# Nanobody variants against 3-oxoacyl-[acyl-carrier-protein] reductase

The target was 3-oxoacyl-[acyl-carrier-protein] reductase: MNVIRPTRLVAPHMQAQKSGAIVNISTAWAFEPSAMFPTSAVFRAGLAAFTKLFTDSYAASNVRMNNVLPGWIDSLPATEERRDAVPMKRYGKAEEIAATIAFLVSDGAGYITGQNIRVDGGLMRSI

The starting nanobody, numbered sequentially along its chain, was: QLQLVESGGGLVQAGGSLRLSCTASGFTFQMGWFRQGPGKEREFVASIISRLDLTYYADSVKGRFTISRDNAKNTLYLQMNSLKSEDTAVYYCAAVPGRRVVVGNGFDYWGKGTRVTVSS

The predicted pose of the binder on its target:
């Protein structure tokens, strides 16, 4: 069994149980922009498209999928240039990412699916 | 291919403690413990998400069990305190592929299990 099929293996099981929540965490180009090829924008677009198709297939069975896109997070070395590029003028905390993930998999997020949630202090400018 | 190897199971008296370990052969983002008691279906015990310190516990083990992870050793732990006879089961280490978090039955990689027997 290879890694490229994990969603196909688990999604039918979640569908049969009529429950499930998946949060994909992008390693966003902000962490390793030079190591990502295709560019982080191409990867992000592909993940977003996959997530919408997943929702089309599984949302009626109460199986949700969302993506979290972190910006600069305090687990990384800080630079003044990176901090200044963030509208909030600070790095995010790992705890802030964790809280967002916890919310997205909780019952309180029961009507949230197919979404791309930026947790980036306003860093990304695209709408 | 991800491999998961459990250890630390054994026989313990009720009220005692055990610590289970699971070593992963590669990076995982979410790992967890499941158990299967005699004549029962496999059930969730606990999970942890690397680097976010986000943990989840089944109600039946809250306050008694603690999940933790040593990222440098790529090792998952389950500290089991105040053990009860109903905790008797084969305990399985499990992991979610890739960088994602799941709730529900989305764990795709499994160890072979380690047996825990709690005697009264």
């Amino acid at each position: 069994m290879n890694v490229i099929r994990p969603t196909r293996l688990v999604a039918p099981h979640m569908q049969a149980q009529k429950s499930g929540a998946i949060v994909n965490i992008s390693t966003a180009w902000a962490f390793e922009p030079s190591a990502m090829f295709p560019t982080s924008a191409v990867f992000r677009a592909g993940l977003a498209a996959f997530t919408k198709l997943f929702t089309d297939s599984y949302a009626a069975s109460n199986v949700r999928m969302n993506n979290v896109l972190p910006g600069w997070i305090d687990s990384l070395p800080a630079t003044e240039e990176r901090r200044d590029a963030v509208p909030m003028k600070r790095y995010g905390k790992a705890e802030e990412i964790a809280a967002t993930i916890a919310f997205l998999v909780s019952d309180g997020a029961g009507y949230i699916t197919g979404q791309n949630i930026r947790v980036d202090g306003g860093l990304m400018r695209s709408i | 291919q991800l491999q998961l190897v459990e250890s630390g199971g054994g026989l313990v008296q009720a009220g005692g403690s055990l610590r289970l370990s699971c070593t992963a052969s590669g990076f995982t983002f979410q790992m967890g413990w499941f158990r299967q008691g005699p004549g029962k279906e496999r059930e969730f015990v606990a999970s942890i998400i690397s680097r976010l310190d986000l943990t989840y516990y089944a109600d039946s083990v809250k306050g008694r069990f603690t999940i933790s992870r040593d990222n440098a050793k790529n090792t998952l732990y389950l500290q089991m305190n105040s053990l009860k006879s109903e905790d008797t089961a084969v305990y399985y280490c499990a992991a979610v592929p890739g960088r994602r978090v799941v709730v529900g039955n989305g764990f795709d990689y499994w160890g072979k299990g380690t047996r825990v027997t709690v005697s009264s």

Every structure and outcome here reflects a computed picture of the interface, with nothing measured at the bench.

1. The first step mutated leucine 54 to tryptophan and arginine 100 to glycine, and was predicted to destabilize the complex. In the starting design, which remained the parent, Leu54 rested on target Ala102, while Arg100 hydrogen-bonded to target Thr7 and lay against Ile22. The variant could not be placed reliably. Either added bulk or the missing arginine side chain could have been responsible.

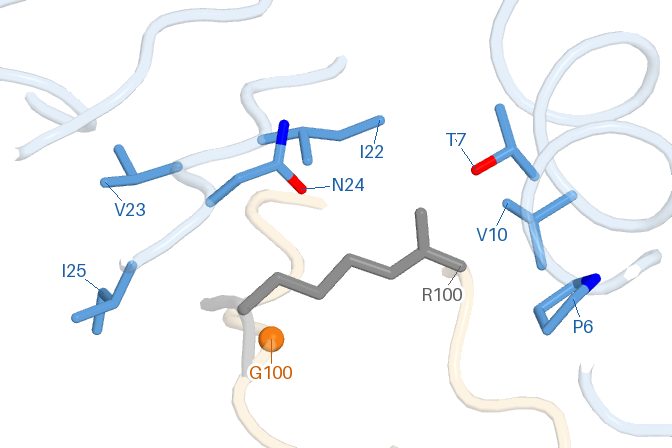
Arginine 100 to glycine, overlaid on the parent's pose, with the old residue gray, the new orange, and target residues including Thr7 and Ile22 blue. The close-ups each come from a single predicted structure, whose polar contacts are dashed; a bond that most other predictions lack is treated as absent in the text.

2. Changing leucine 52 to methionine and valine 101 to aspartate was predicted to diminish binding. The parent's Leu52 met target Ala98, and its Val101 formed a backbone hydrogen bond with target Val23 while touching target Ile101. No dependable pose emerged, but burying a carboxylate among these hydrocarbons would plausibly be costly.

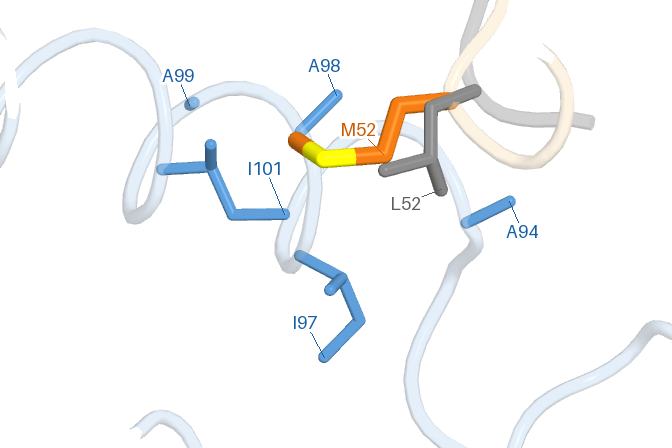
Leucine 52 to methionine, overlaid on the parent's pose, with target Ile97, Ala98 and Ile101.

3. Next came leucine 54 to tyrosine, arginine 100 to tyrosine and asparagine 105 to leucine, together predicted to destabilize the complex. Binder Asn105 had only grazed the target helix from Val10 to Gln17, whereas the other two residues had firmer contacts to lose. With the variant's placement uncertain, the three effects could not be separated.

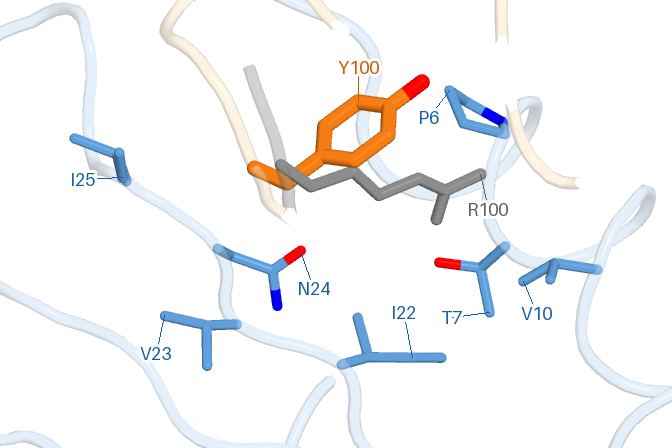
Arginine 100 to tyrosine, with target Thr7, Val10 and Ile22.

4. This step combined arginine 51 to tyrosine, arginine 100 to lysine and glycine 106 to lysine. Predicted binding diminished, and no convincing pose was found. In the parent, Arg51 had no stable partner and Gly106 merely brushed target Val10 and Met14. Lysine may have copied arginine's bond to target Thr7 poorly, or brought unwelcome charge to that nonpolar patch.

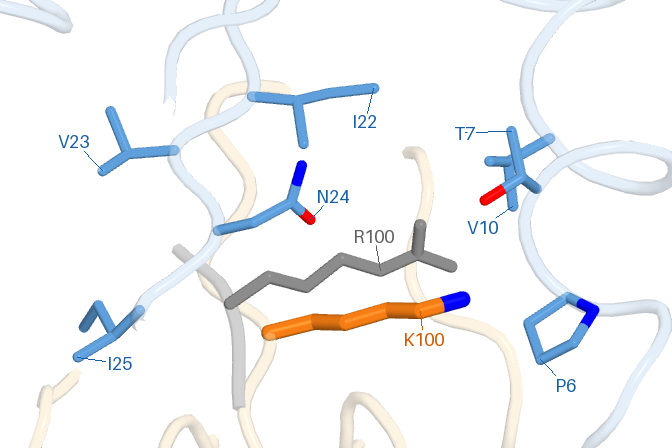
Arginine 100 to lysine, overlaid on the parent's pose, with target Thr7 and Ile22.

5. Mutating valine 101 to tyrosine and asparagine 105 to histidine was predicted to destabilize the complex. Binder Val101 belonged to a stretch that paired, backbone to backbone, with target Ala21, Val23 and Ile25. An aromatic ring might have crowded that pairing, although there was no trustworthy structure to show it.

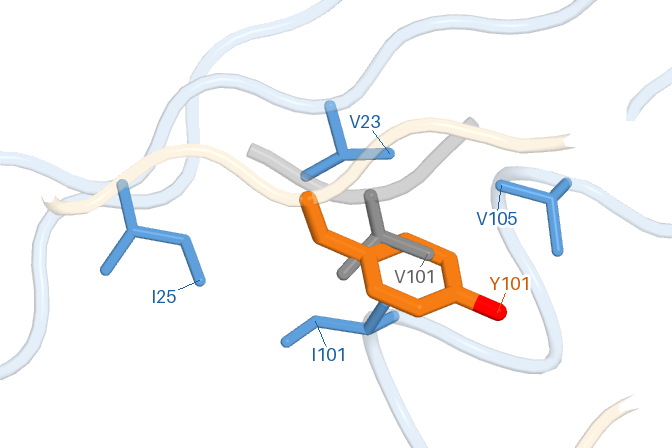
Valine 101 to tyrosine, with target Val23, Ile25, Ile101 and Val105.

6. The pair leucine 52 to isoleucine and valine 101 to isoleucine was predicted to diminish binding. Both kept hydrophobic side chains where the parent met target Ala98 and Ile101, yet the variant found no clear placement. Shape, as well as hydrophobicity, seemed to matter at one or both positions.

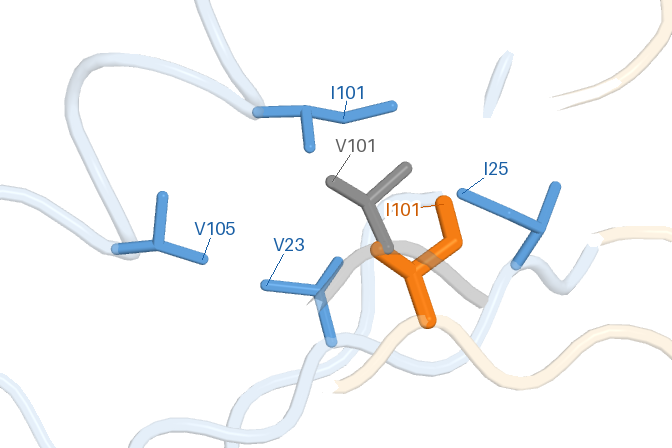
Valine 101 to isoleucine, with target Val23, Ile25 and Ile101.

7. With isoleucine 49 to threonine and arginine 99 to aspartate, the prediction was a destabilized complex. Binder Ile49 had no lasting target contact, while Arg99 lay along target Ile25 and Thr27 and bonded to the Ile25 backbone. The new pose was unresolved. A short, charged aspartate may have suited that surface poorly, or threonine may have disturbed the nanobody itself.

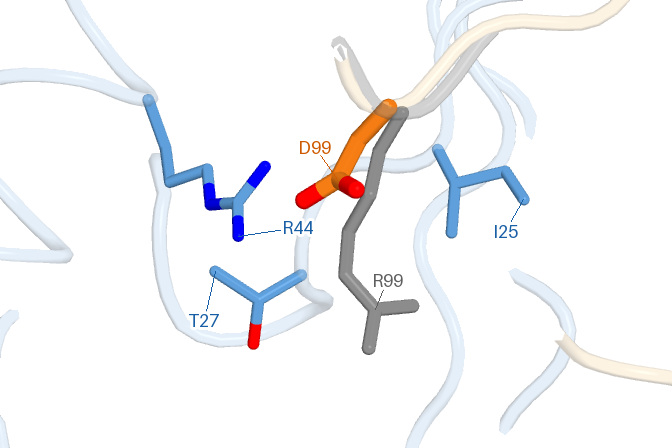
Arginine 99 to aspartate, with target Ile25, Thr27 and Arg44.

8. Changing arginine 99 to leucine and glycine 106 to leucine was predicted to boost binding. Binder Leu99 kept the backbone bond to target Ile25 but gave up arginine's packing, while Leu106 settled against target Met14, plausibly covering nonpolar surface that glycine had left bare. Elsewhere, binder Leu52 reached target Phe31, and binder Asn105 gained a backbone hydrogen bond to target Gln17. This variant became the parent.

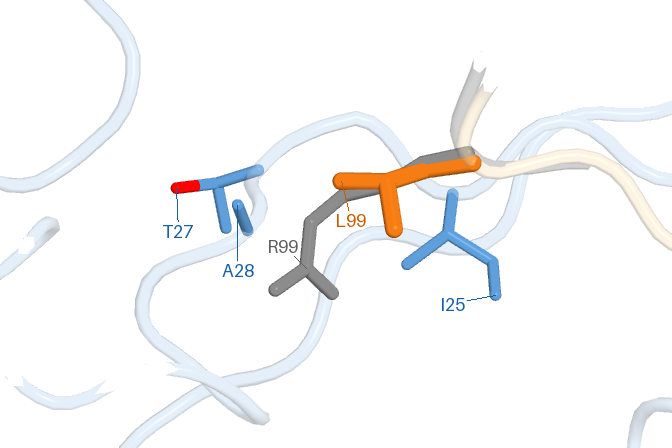
Arginine 99 to leucine, with target Ile25, Thr27 and Ala28.

9. Leucine 99 to phenylalanine, together with valine 101 to isoleucine, was predicted to destabilize the complex severely. These positions had supplied backbone bonds to target Ile25 and Val23, and the variant had no credible pose. Isoleucine at binder position 101 had also featured in step 6, which cast suspicion on it without isolating its effect.

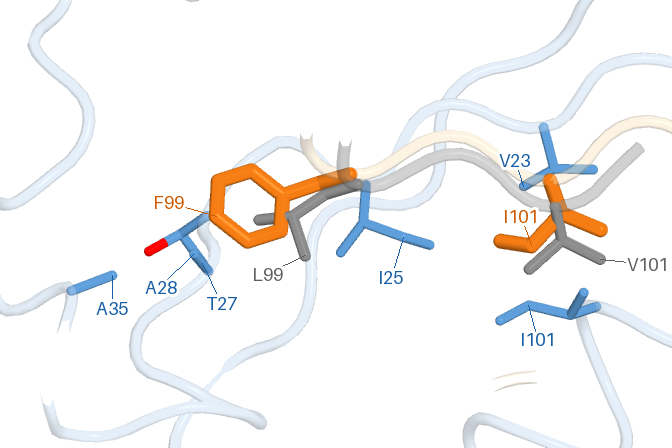
Leucine 99 to phenylalanine and valine 101 to isoleucine, with target Val23, Ile25 and Ile101.

10. This step took leucine 54 to phenylalanine and valine 102 to tryptophan, and predicted binding diminished sharply. The parent's Leu54 sat on target Ala102, and its Val102 on target Ile22. The larger rings may not have fitted, though the variant's position was too uncertain to reveal a clash.

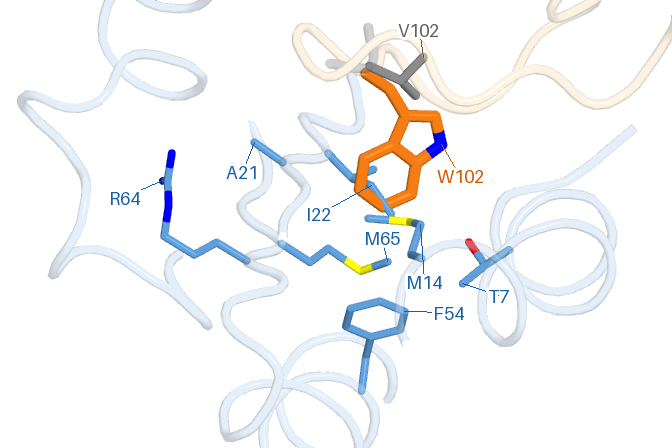
Valine 102 to tryptophan, overlaid on the parent's pose, with target Met14, Ala21 and Ile22.

11. Mutating glycine 104 to glutamate and tyrosine 109 to tryptophan was predicted to diminish binding. Neither new side chain engaged the target steadily. Binder Asn105 lost its backbone bond to target Gln17, although binder Pro97 and Leu99 gained some packing. Perhaps the neighboring glycine had allowed a loop shape that glutamate disfavored.

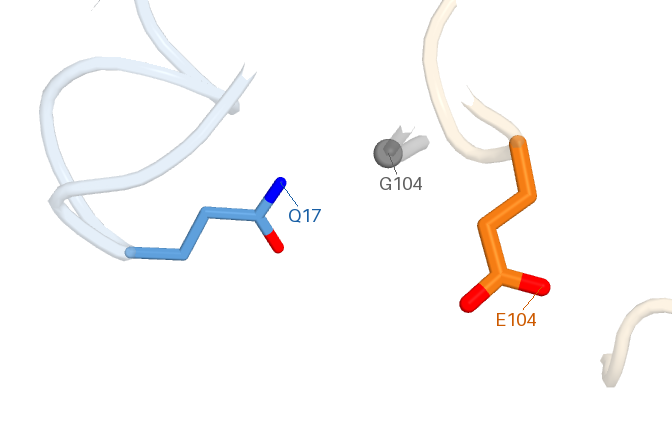
Glycine 104 to glutamate, with target Gln17.

12. Three neighbors changed together: glycine 104 to leucine, asparagine 105 to tyrosine and leucine 106 to methionine. They were predicted to destabilize the complex greatly. In the parent, Asn105 hydrogen-bonded to target His13 and Gln17, and Leu106 covered target Met14. No reliable pose remained, suggesting that the rewritten segment no longer matched this helix.

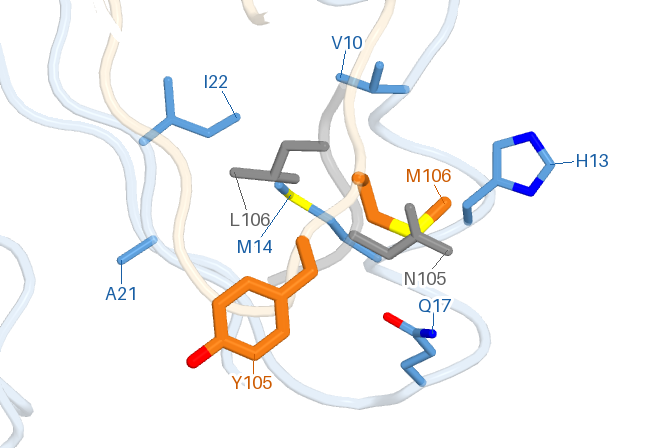
Leucine 106 to methionine and asparagine 105 to tyrosine, with target His13, Met14 and Gln17.

13. Arginine 51 to serine, proline 97 to glutamine and leucine 99 to serine left predicted binding essentially unchanged. The binder traded a faint contact with target Phe31 for another with target Pro6. Its Ser99 preserved the bond to target Ile25, as befitted an interaction made by the main chain. The parent from step 8 was retained.

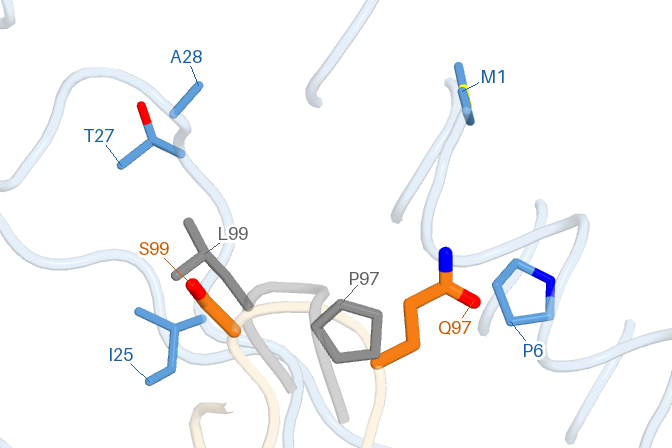
Leucine 99 to serine and proline 97 to glutamine, with target Pro6, Ile25 and Thr27.

14. The combination of arginine 51 to tryptophan and leucine 52 to methionine was predicted to diminish binding drastically. Binder Arg51 had only skimmed target Phe31, while Leu52 leaned on both Phe31 and Ala98. The variant lacked a dependable pose. Flexible methionine may have filled this site poorly, consistent with step 2, but it was never tried alone.

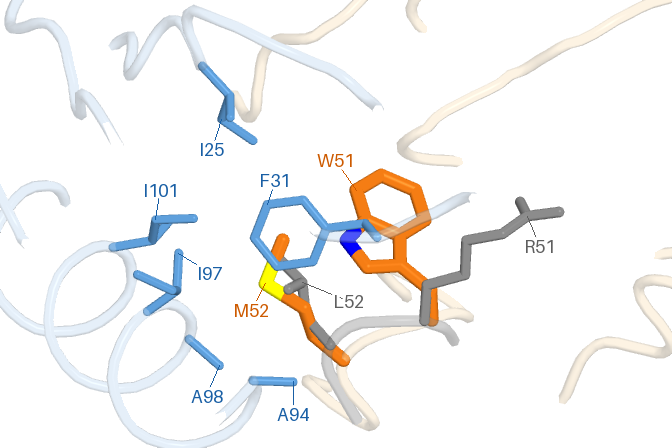
Leucine 52 to methionine and arginine 51 to tryptophan, with target Phe31 and Ala98.

15. Then came leucine 52 to phenylalanine and leucine 99 to proline, which were predicted to stabilize the complex. Binder Phe52 left target Phe31 and spread across Ile25, Met36, Ile97, Ala98 and Ile101, a hydrophobic pocket apparently suited to a flat ring. Binder Pro99 touched target Trp29 and kept the Ile25 backbone bond, presumably through its carbonyl, since proline has no amide hydrogen. Binder Phe27 also met target Trp29, and binder Arg51 hydrogen-bonded to target Ser75. Both mutations were carried forward.

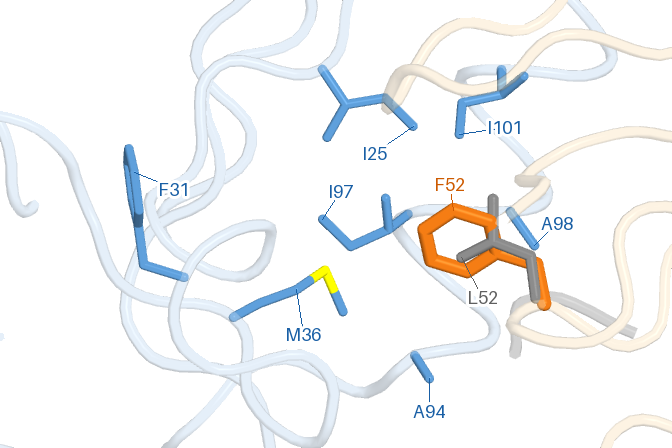
Leucine 52 to phenylalanine, with target Ile25, Met36, Ile97, Ala98 and Ile101.

16. Together, arginine 51 to tyrosine, tyrosine 56 to isoleucine and proline 97 to threonine were predicted to boost binding, giving a new parent. Binder Tyr51 retained a hydrogen bond to target Ser75 while laying its ring against target Trp29 and Met36. Neither Ile56 nor Thr97 held a steady target contact, so tyrosine was the likeliest contributor, though not isolated. The same mutation had been part of the setback in step 4, with different companions and a different parent.

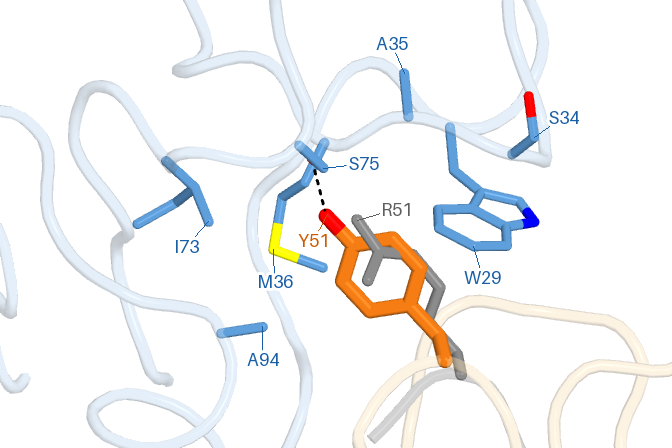
Arginine 51 to tyrosine, with target Trp29, Met36 and Ser75.

17. Changing phenylalanine 52 to tyrosine and leucine 106 to glycine was predicted to destabilize the complex. Binder Tyr52 stayed in the pocket but lost target Met36, and its hydroxyl may have been unwelcome there. Binder Leu106 had contacted target Met14, Gln17, Gly20, Ala21 and Ile22, whereas glycine hardly reached the surface. Binder Val102 also slipped off target Ile22, and binder Asn105 lost its backbone bond to Gln17.

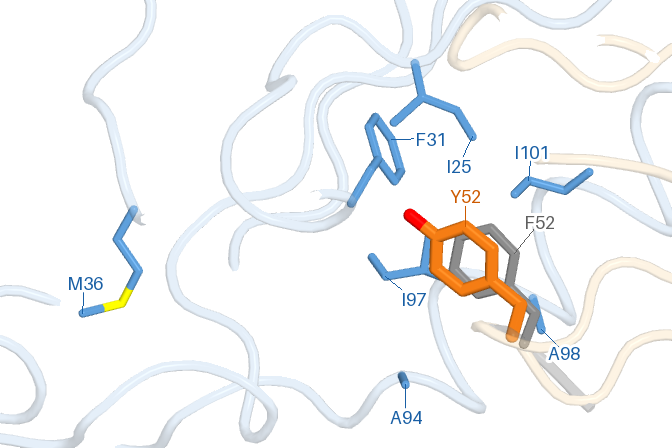
Phenylalanine 52 to tyrosine, with target Ile25, Met36, Ile97 and Ile101.

The best design overall came from step 16: QLQLVESGGGLVQAGGSLRLSCTASGFTFQMGWFRQGPGKEREFVASIISYFDLTIYADSVKGRFTISRDNAKNTLYLQMNSLKSEDTAVYYCAAVTGPRVVVGNLFDYWGKGTRVTVSS

It carried Tyr51, Phe52, Ile56, Thr97, Pro99 and Leu106. Together these were predicted to boost binding greatly over the start, with moderate confidence in the modelled interface.

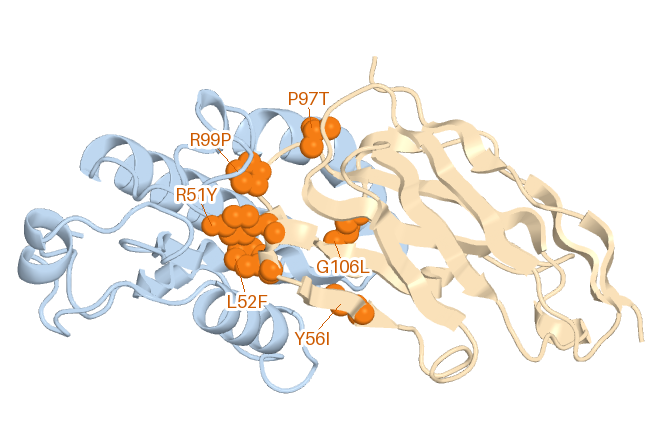
The final complex, with the target pale blue, the binder pale orange and side chains that differ from the start as orange spheres.

What did this target want? The predictions favored a binder loop paired with the target's strand, with binder positions 99, 101 and 103 hydrogen-bonded through the backbone to target Ile25, Val23 and Ala21. Compact valines at 101 to 103 supplied the accompanying packing, while position 99 kept its bond as arginine, leucine, serine or proline. Around that core, they favored a nonpolar ring at binder position 52, an aromatic hydrogen-bonding residue at 51, asparagine at 105 beside target Gln17, and leucine at 106 over target Met14. Binder Phe27 and Phe29 completed the hydrophobic surface.

The changes to avoid were less certain, because mutations always came in groups. The predictions disfavored variants that replaced binder Arg100 or Gly104, put charge or extra bulk at 101, placed aromatics at 54 or 102, or used aspartate or phenylalanine at 99. They also went against those with methionine, isoleucine or tyrosine at 52, and those with lysine, methionine or glycine at 106.